# Reading a binder's interface with a sulfur carrier protein

The surface covered by this minibinder combines a hydrophobic patch on beta strands, a charged rim and a flexible, glycine-rich tail. It belongs to the target, a bacterial molybdopterin synthase sulfur carrier subunit.

Target sequence: MRIEIKCFATLAHYAPAEGVLDVEEGTRVEEVIALLQIPADEVKIRFINGVHVQPEAVLSSGDRLGLFPAVGGG

Starting binder, 71 residues: SPEDEALVEELVASLPEPAQEIGRRILTTLLEVYREEVAEDPGALERMIRMLRIFAADGGDWVEEIERENQ

A model of the two together, with the target as the first chain:
Amino acid sequence: MRIEIKCFATLAHYAPAEGVLDVEEGTRVEEVIALLQIPADEVKIRFINGVHVQPEAVLSSGDRLGLFPAVGGG
Amino acid sequence: SPEDEALVEELVASLPEPAQEIGRRILTTLLEVYREEVAEDPGALERMIRMLRIFAADGGDWVEEIERENQ
Repeated sequence: MRIEIKCFATLAHYAPAEGVLDVEEGTRVEEVIALLQIPADEVKIRFINGVHVQPEAVLSSGDRLGLFPAVGGG
Repeated sequence: SPEDEALVEELVASLPEPAQEIGRRILTTLLEVYREEVAEDPGALERMIRMLRIFAADGGDWVEEIERENQ
């Protein structure tokens, strides 16, 4: 299945070149983060289609994933 | 807080009109979550504000596509 991904600010350099990624059906947000080699503690906030979700949330084909980094020291 | 609400509305107004409803929800969520970090690290306040401005500048197309597909 294909998803779209937008990584903001300091996460932007982890994003795939055209903002799309092919993954297996049933893939979770935390698994996409790992596939992109983003350290889990660098991602603070995740959205699927504008809805705030937890790392365990399951993606569907055509989903638009948004990732935002932490702003504090920890 | 009134200052946080004013910032959200300023940034929402900078988004394309189709993106404003979802954009407001995202900005409100970002602000709520980041305020928890700022409470423990006041030095993060400026970084939080910058993050909201980055979203408003860079996220409009991403939000607009979400709005289009929800219709």

All structures and binding effects here come from computation, not measurement. Each round mutates the incumbent, the best design so far, and is judged against it. Mutations always refer to the binder.

## Round 1: Y34E + I54L + F55Y

Problem: What happens with Y34E in helix 2 and I54L + F55Y in helix 3?

Solution: Predicted binding is much weaker, and no reliable complex emerges. Tyr34 originally rests against target Lys44, Ile45 and Val71 and hydrogen-bonds to Pro69's backbone, while binder Phe55 meets target Phe8 and Phe68. Added polarity may disrupt both patches; binder Ile54 only grazes the target.

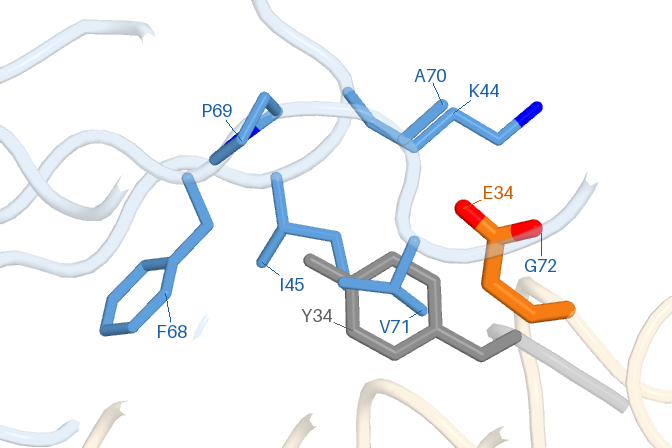
Y34E near target Lys44, Ile45, Pro69 and Val71, with old side chains gray, new ones orange and target residues blue. Only one of the repeated predictions is pictured each time, with dashes for its possible hydrogen bonds; the description keeps to bonds found in a majority of the models.

## Round 2: E65L + E69A

Problem: How does helix 3 fare when E65L + E69A removes two acids?

Solution: Predicted affinity is about the same. Both glutamates lose salt bridges to target Arg64, although Leu65 still leans on it. These bridges seem dispensable, perhaps because water competes for them.

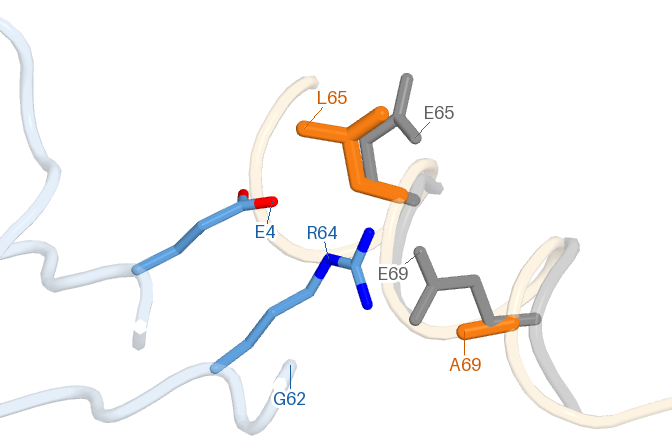
E65L + E69A beside target Glu4 and Arg64.

## Round 3: L30M + M51W

Problem: What does L30M + M51W do, with one change each in helices 2 and 3?

Solution: The variant is predicted to bind far worse. Leu30 contacts target Ile45, Phe47 and Phe68; Met30 keeps only Phe68. Trp51 reaches target Phe8 but loses Pro69. The binder shifts, possibly to accommodate the bulk, and its Glu37 loses a hydrogen bond to target Val71.

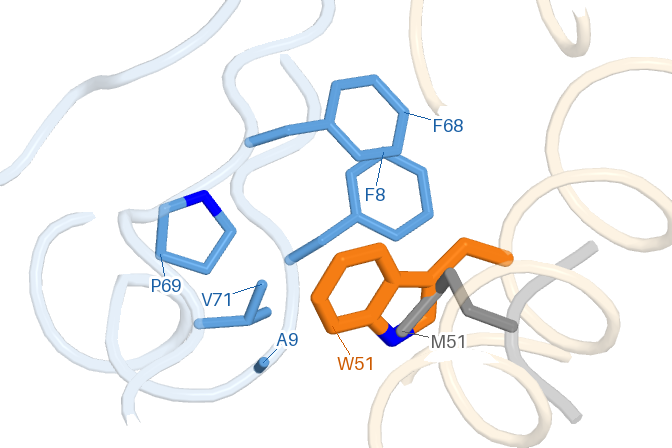
M51W near target Phe8, Ala9, Phe68 and Val71, with the old binder superimposed on the new pose.

## Round 4: L30A + I54V

Problem: How do the smaller side chains of L30A + I54V compare?

Solution: They are expected to reduce affinity. Ala30 only brushes target Ile45 and Phe47, probably leaving a gap. Val54 settles against target Ala9, apparently without compensating.

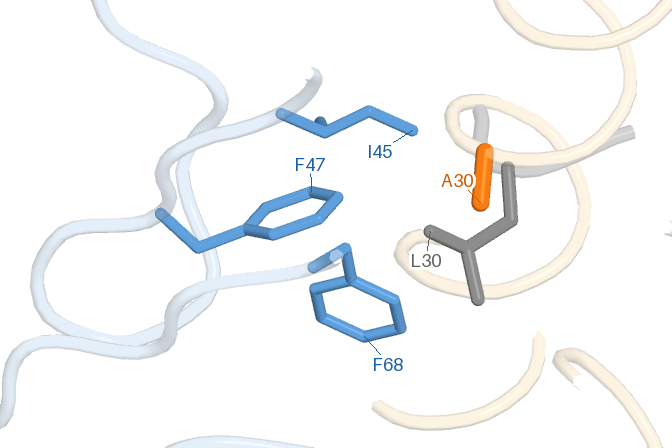
L30A facing target Ile45, Phe47 and Phe68.

## Round 5: L30F + F55Y

Problem: What follows from placing aromatics with L30F + F55Y?

Solution: Predicted binding is much weaker, with no trustworthy pose. Both original residues touch target Phe68. A ring at 30 may crowd this patch, or the hydroxyl at 55 may lack a partner.

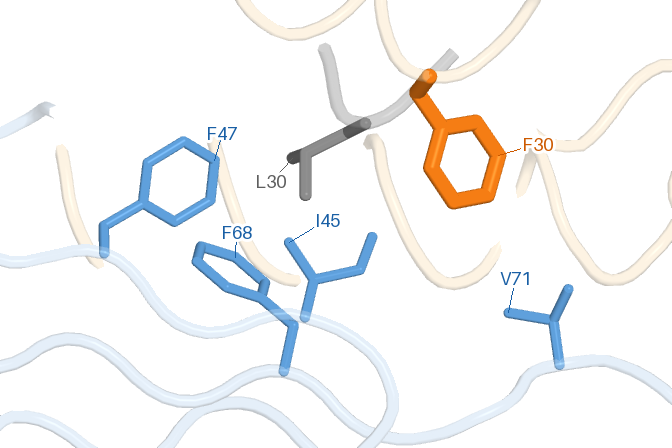
L30F overlaid on the earlier pose, near target Ile45, Phe47 and Phe68.

## Round 6: L30W + V33S

Problem: How does helix 2 respond to L30W + V33S?

Solution: This pair is expected to reduce affinity sharply, and its placement is uncertain. Tryptophan may overfill Leu30's space, while serine probably cannot replace Val33's hydrophobic contact with target Lys44 and Ile45.

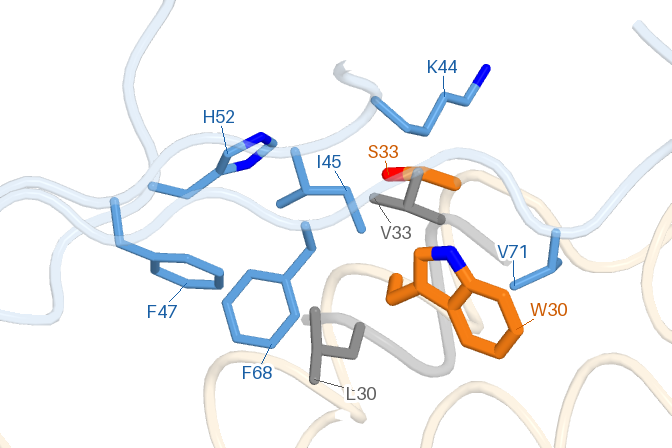
L30W + V33S overlaid on the earlier pose, near target Lys44, Ile45, Phe47 and Phe68.

## Round 7: L30E + E37S

Problem: What if L30E + E37S relocates an acid along helix 2?

Solution: The design is predicted to bind far worse and finds no dependable pose. Burying charge at 30 is probably costly, and serine may be too short to make Glu37's hydrogen bonds to the backbone of target Val71 and Gly72.

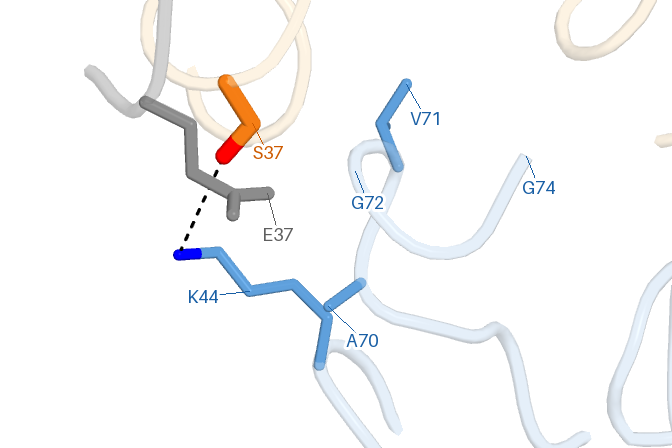
E37S near target Lys44, Ala70, Val71 and Gly72.

## Round 8: L30V + D58K

Problem: What comes of L30V + D58K, a shorter hydrophobe and a charge reversal?

Solution: Predicted binding is weaker. Val30 keeps leucine's partners but may fill the space less well. Lys58, like the aspartate, only skims target Lys6, yet could repel it.

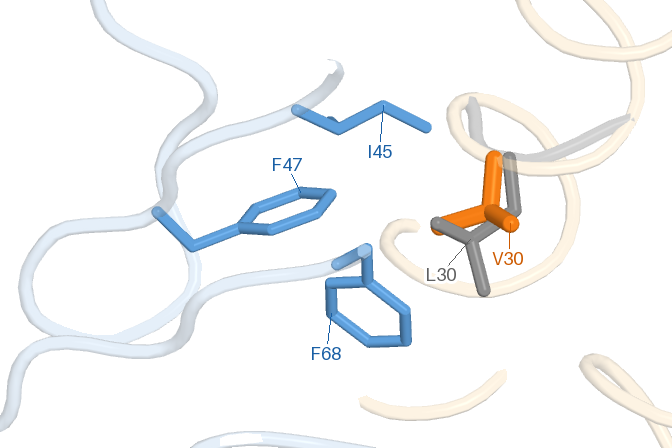
L30V beside target Ile45, Phe47 and Phe68.

## Round 9: T29I + A44N

Problem: What is the effect of T29I in helix 2 with A44N in helix 3?

Solution: Expected affinity hardly changes. Ile29 retains target Phe47 and His52, and Asn44 retains Val71. Binder Asp41 and Arg47 lose their hydrogen bonds to the target's tail, with no evident net cost.

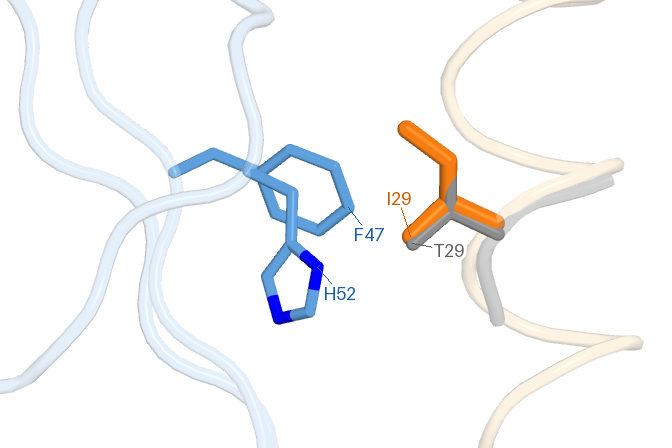
T29I beside target Phe47 and His52.

## Round 10: Y34A + I66L

Problem: How does Y34A + I66L, removing a ring and exchanging isomers, perform?

Solution: It is expected to reduce affinity greatly. Ala34 gives up tyrosine's packing and hydrogen bond, scarcely reaching target Val71. Leu66 still meets target Asn49 and Arg64, so the missing ring is the likelier cause, though it is not tested alone.

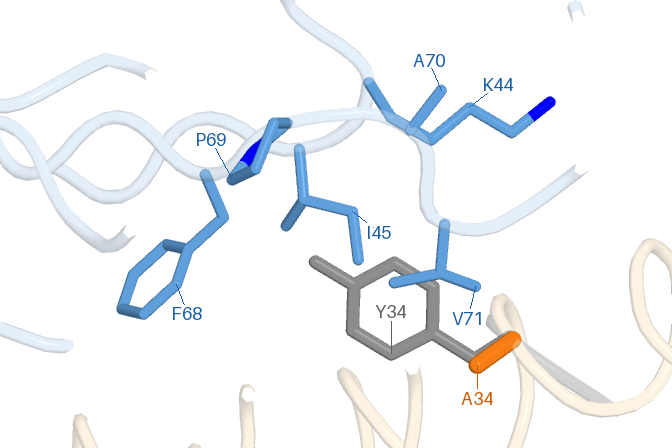
Y34A near target Lys44, Ile45, Pro69 and Val71.

## Round 11: E17P + E69D

Problem: What results from E17P + E69D, a proline in helix 2 and a shorter acid in helix 3?

Solution: The variant is predicted to bind better and becomes the incumbent. Asp69 preserves the salt bridge to target Arg64, and position 17 stays off the target. The contacts leave the gain unexplained; proline might steady the helix's start.

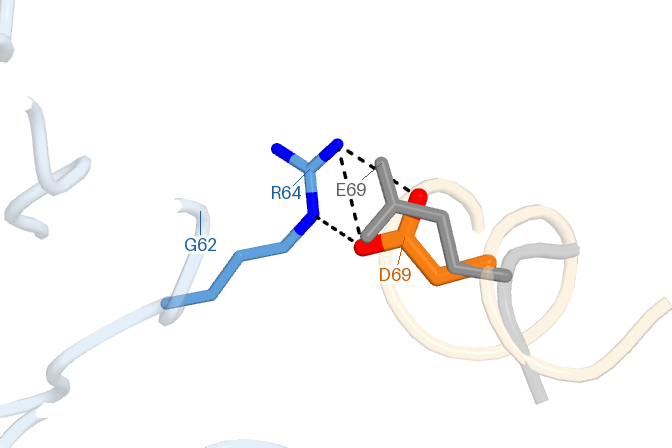
E69D near target Gly62 and Arg64.

## Round 12: I26L + E65N

Problem: Where does I26L + E65N, an isomer swap and an acid removal, lead?

Solution: Predicted binding is far weaker. Leu26 still contacts target Phe47 and Gly50, while Asn65 trades its Arg64 salt bridge for a backbone hydrogen bond. Since round 2 tolerates losing that bridge, altered shape at 26 is a suspect, but the contacts do not settle it.

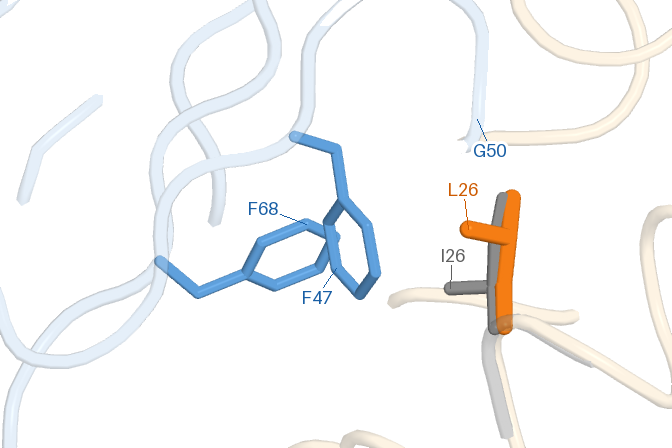
I26L near target Phe47, Gly50 and Phe68.

## Round 13: M51T + E65K

Problem: How does helix 3 respond to M51T + E65K?

Solution: The pair is expected to enhance affinity, and both mutations are kept. Thr51 retains target Ala9 and Pro69 but releases Phe68 and Val71. Lys65 turns an unfavorable approach to target Glu4 into a salt bridge, though it now faces Arg64's like charge.

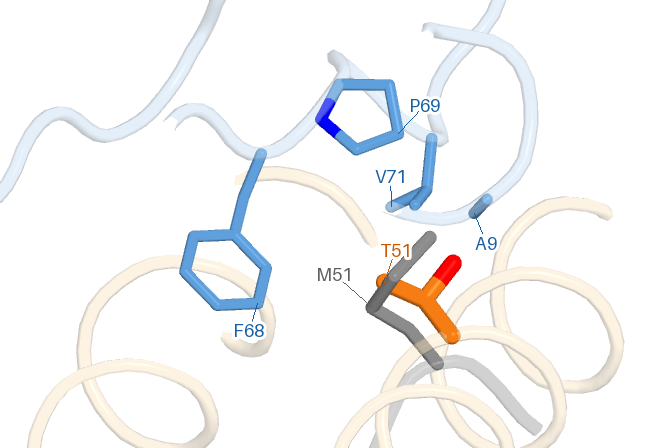
M51T near target Ala9, Phe68, Pro69 and Val71.

## Round 14: G43S + K65E

Problem: What happens when G43S + K65E adds a serine and restores the acid?

Solution: Predicted binding is essentially unchanged, so the incumbent stays. Position 43 makes no lasting contact, and Glu65 bridges to target Arg64 instead of Glu4. Either charge seems acceptable, hinting that Thr51 matters more in round 13.

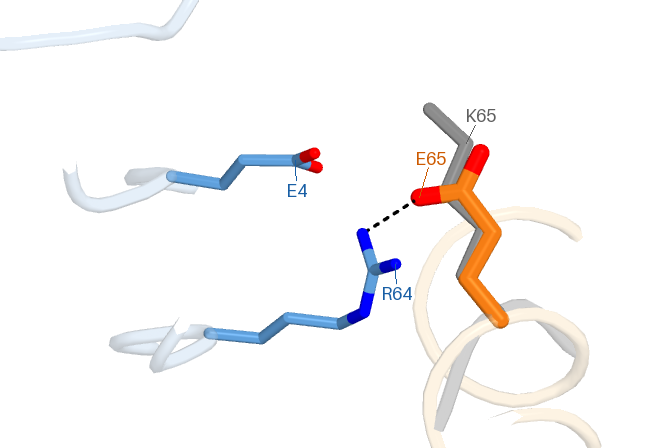
K65E with target Glu4 and Arg64.

## Round 15: R47I + D69E

Problem: How does R47I + D69E, removing a base and lengthening an acid, fare?

Solution: The design is predicted to bind much worse. Ile47 touches target Val71 but cannot make arginine's hydrogen bond to its backbone. Glu69 still bridges to target Arg64, and binder Trp62 loses target Phe47. Round 9 tolerates losing the same hydrogen bond, so that alone may not explain the drop.

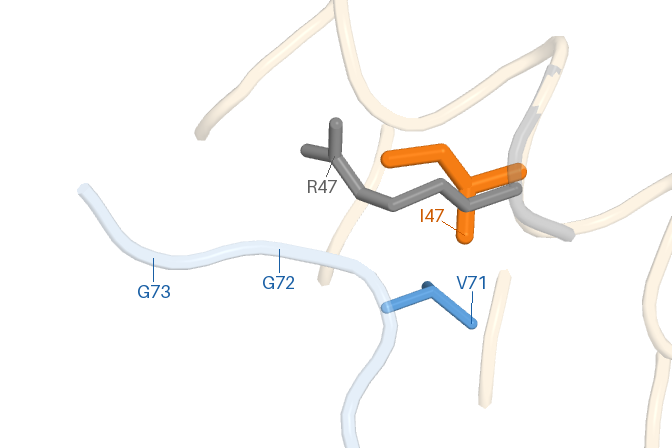
R47I near target Val71, Gly72 and Gly73.

## Round 16: L30F + V33I

Problem: What do the larger hydrophobes of L30F + V33I do in helix 2?

Solution: They are expected to reduce affinity substantially. Phe30 keeps leucine's partners and Ile33 adds target His52, but binder Ile26 loses target Gly50. The extra volume may spoil the fit despite the contacts.

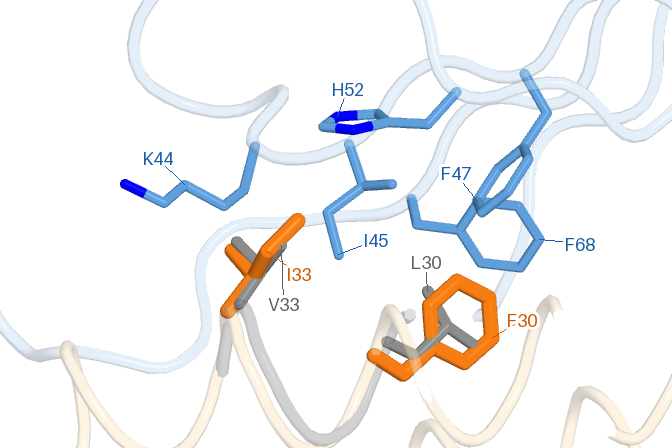
L30F + V33I near target Lys44, Ile45, Phe47, His52 and Phe68.

## Round 17: P18L + L31A + E67A

Problem: What follows from P18L + L31A in helix 2 and E67A in helix 3?

Solution: Predicted binding is stronger, and all three are adopted. None of these positions steadily touches the target before or after, although binder Trp62 gains target Arg64. An indirect effect through the binder's fold is plausible.

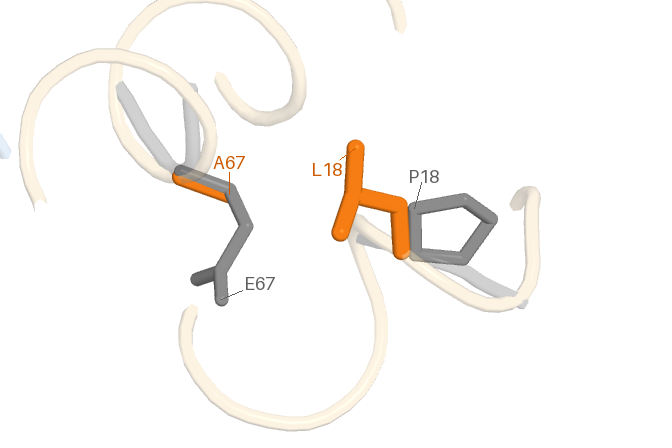
P18L + E67A, with no target residue near enough to draw.

## The resulting design

The best design carries E17P + P18L + L31A + M51T + E65K + E67A + E69D. It is predicted to bind far better than the start, with a confidently modelled interface.

Final sequence: SPEDEALVEELVASLPPLAQEIGRRILTTLAEVYREEVAEDPGALERMIRTLRIFAADGGDWVEKIARDNQ

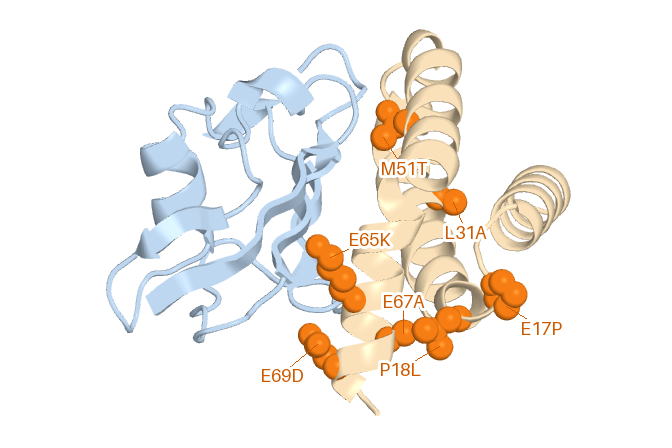
The final complex, with the target pale blue, the binder pale orange and side chains changed from the start as orange spheres.

## What this target wants

The predictions favor a closely fitted hydrophobic center. Binder Leu30 sits against target Ile45, Phe47 and Phe68, flanked by binder Ile26 and Val33. Every variant replacing Leu30 is predicted to bind worse, though each carries another mutation. Binder Phe55 and Trp62 supply aromatic contact around target Phe8.

Toward the target's tail, the predictions favor keeping Tyr34, Glu37 and Arg47, which combine packing with hydrogen bonds to its backbone. Small threonine appears to suit binder position 51. At the rim, position 65 accepts either charge, and Asp69 pairs with target Arg64. Positions away from the interface also merit exploring.

The modelled results argue against resizing or charging position 30, removing the ring at 34, and adding bulk at 51 or a hydroxyl at 55, although none of these changes is tested alone.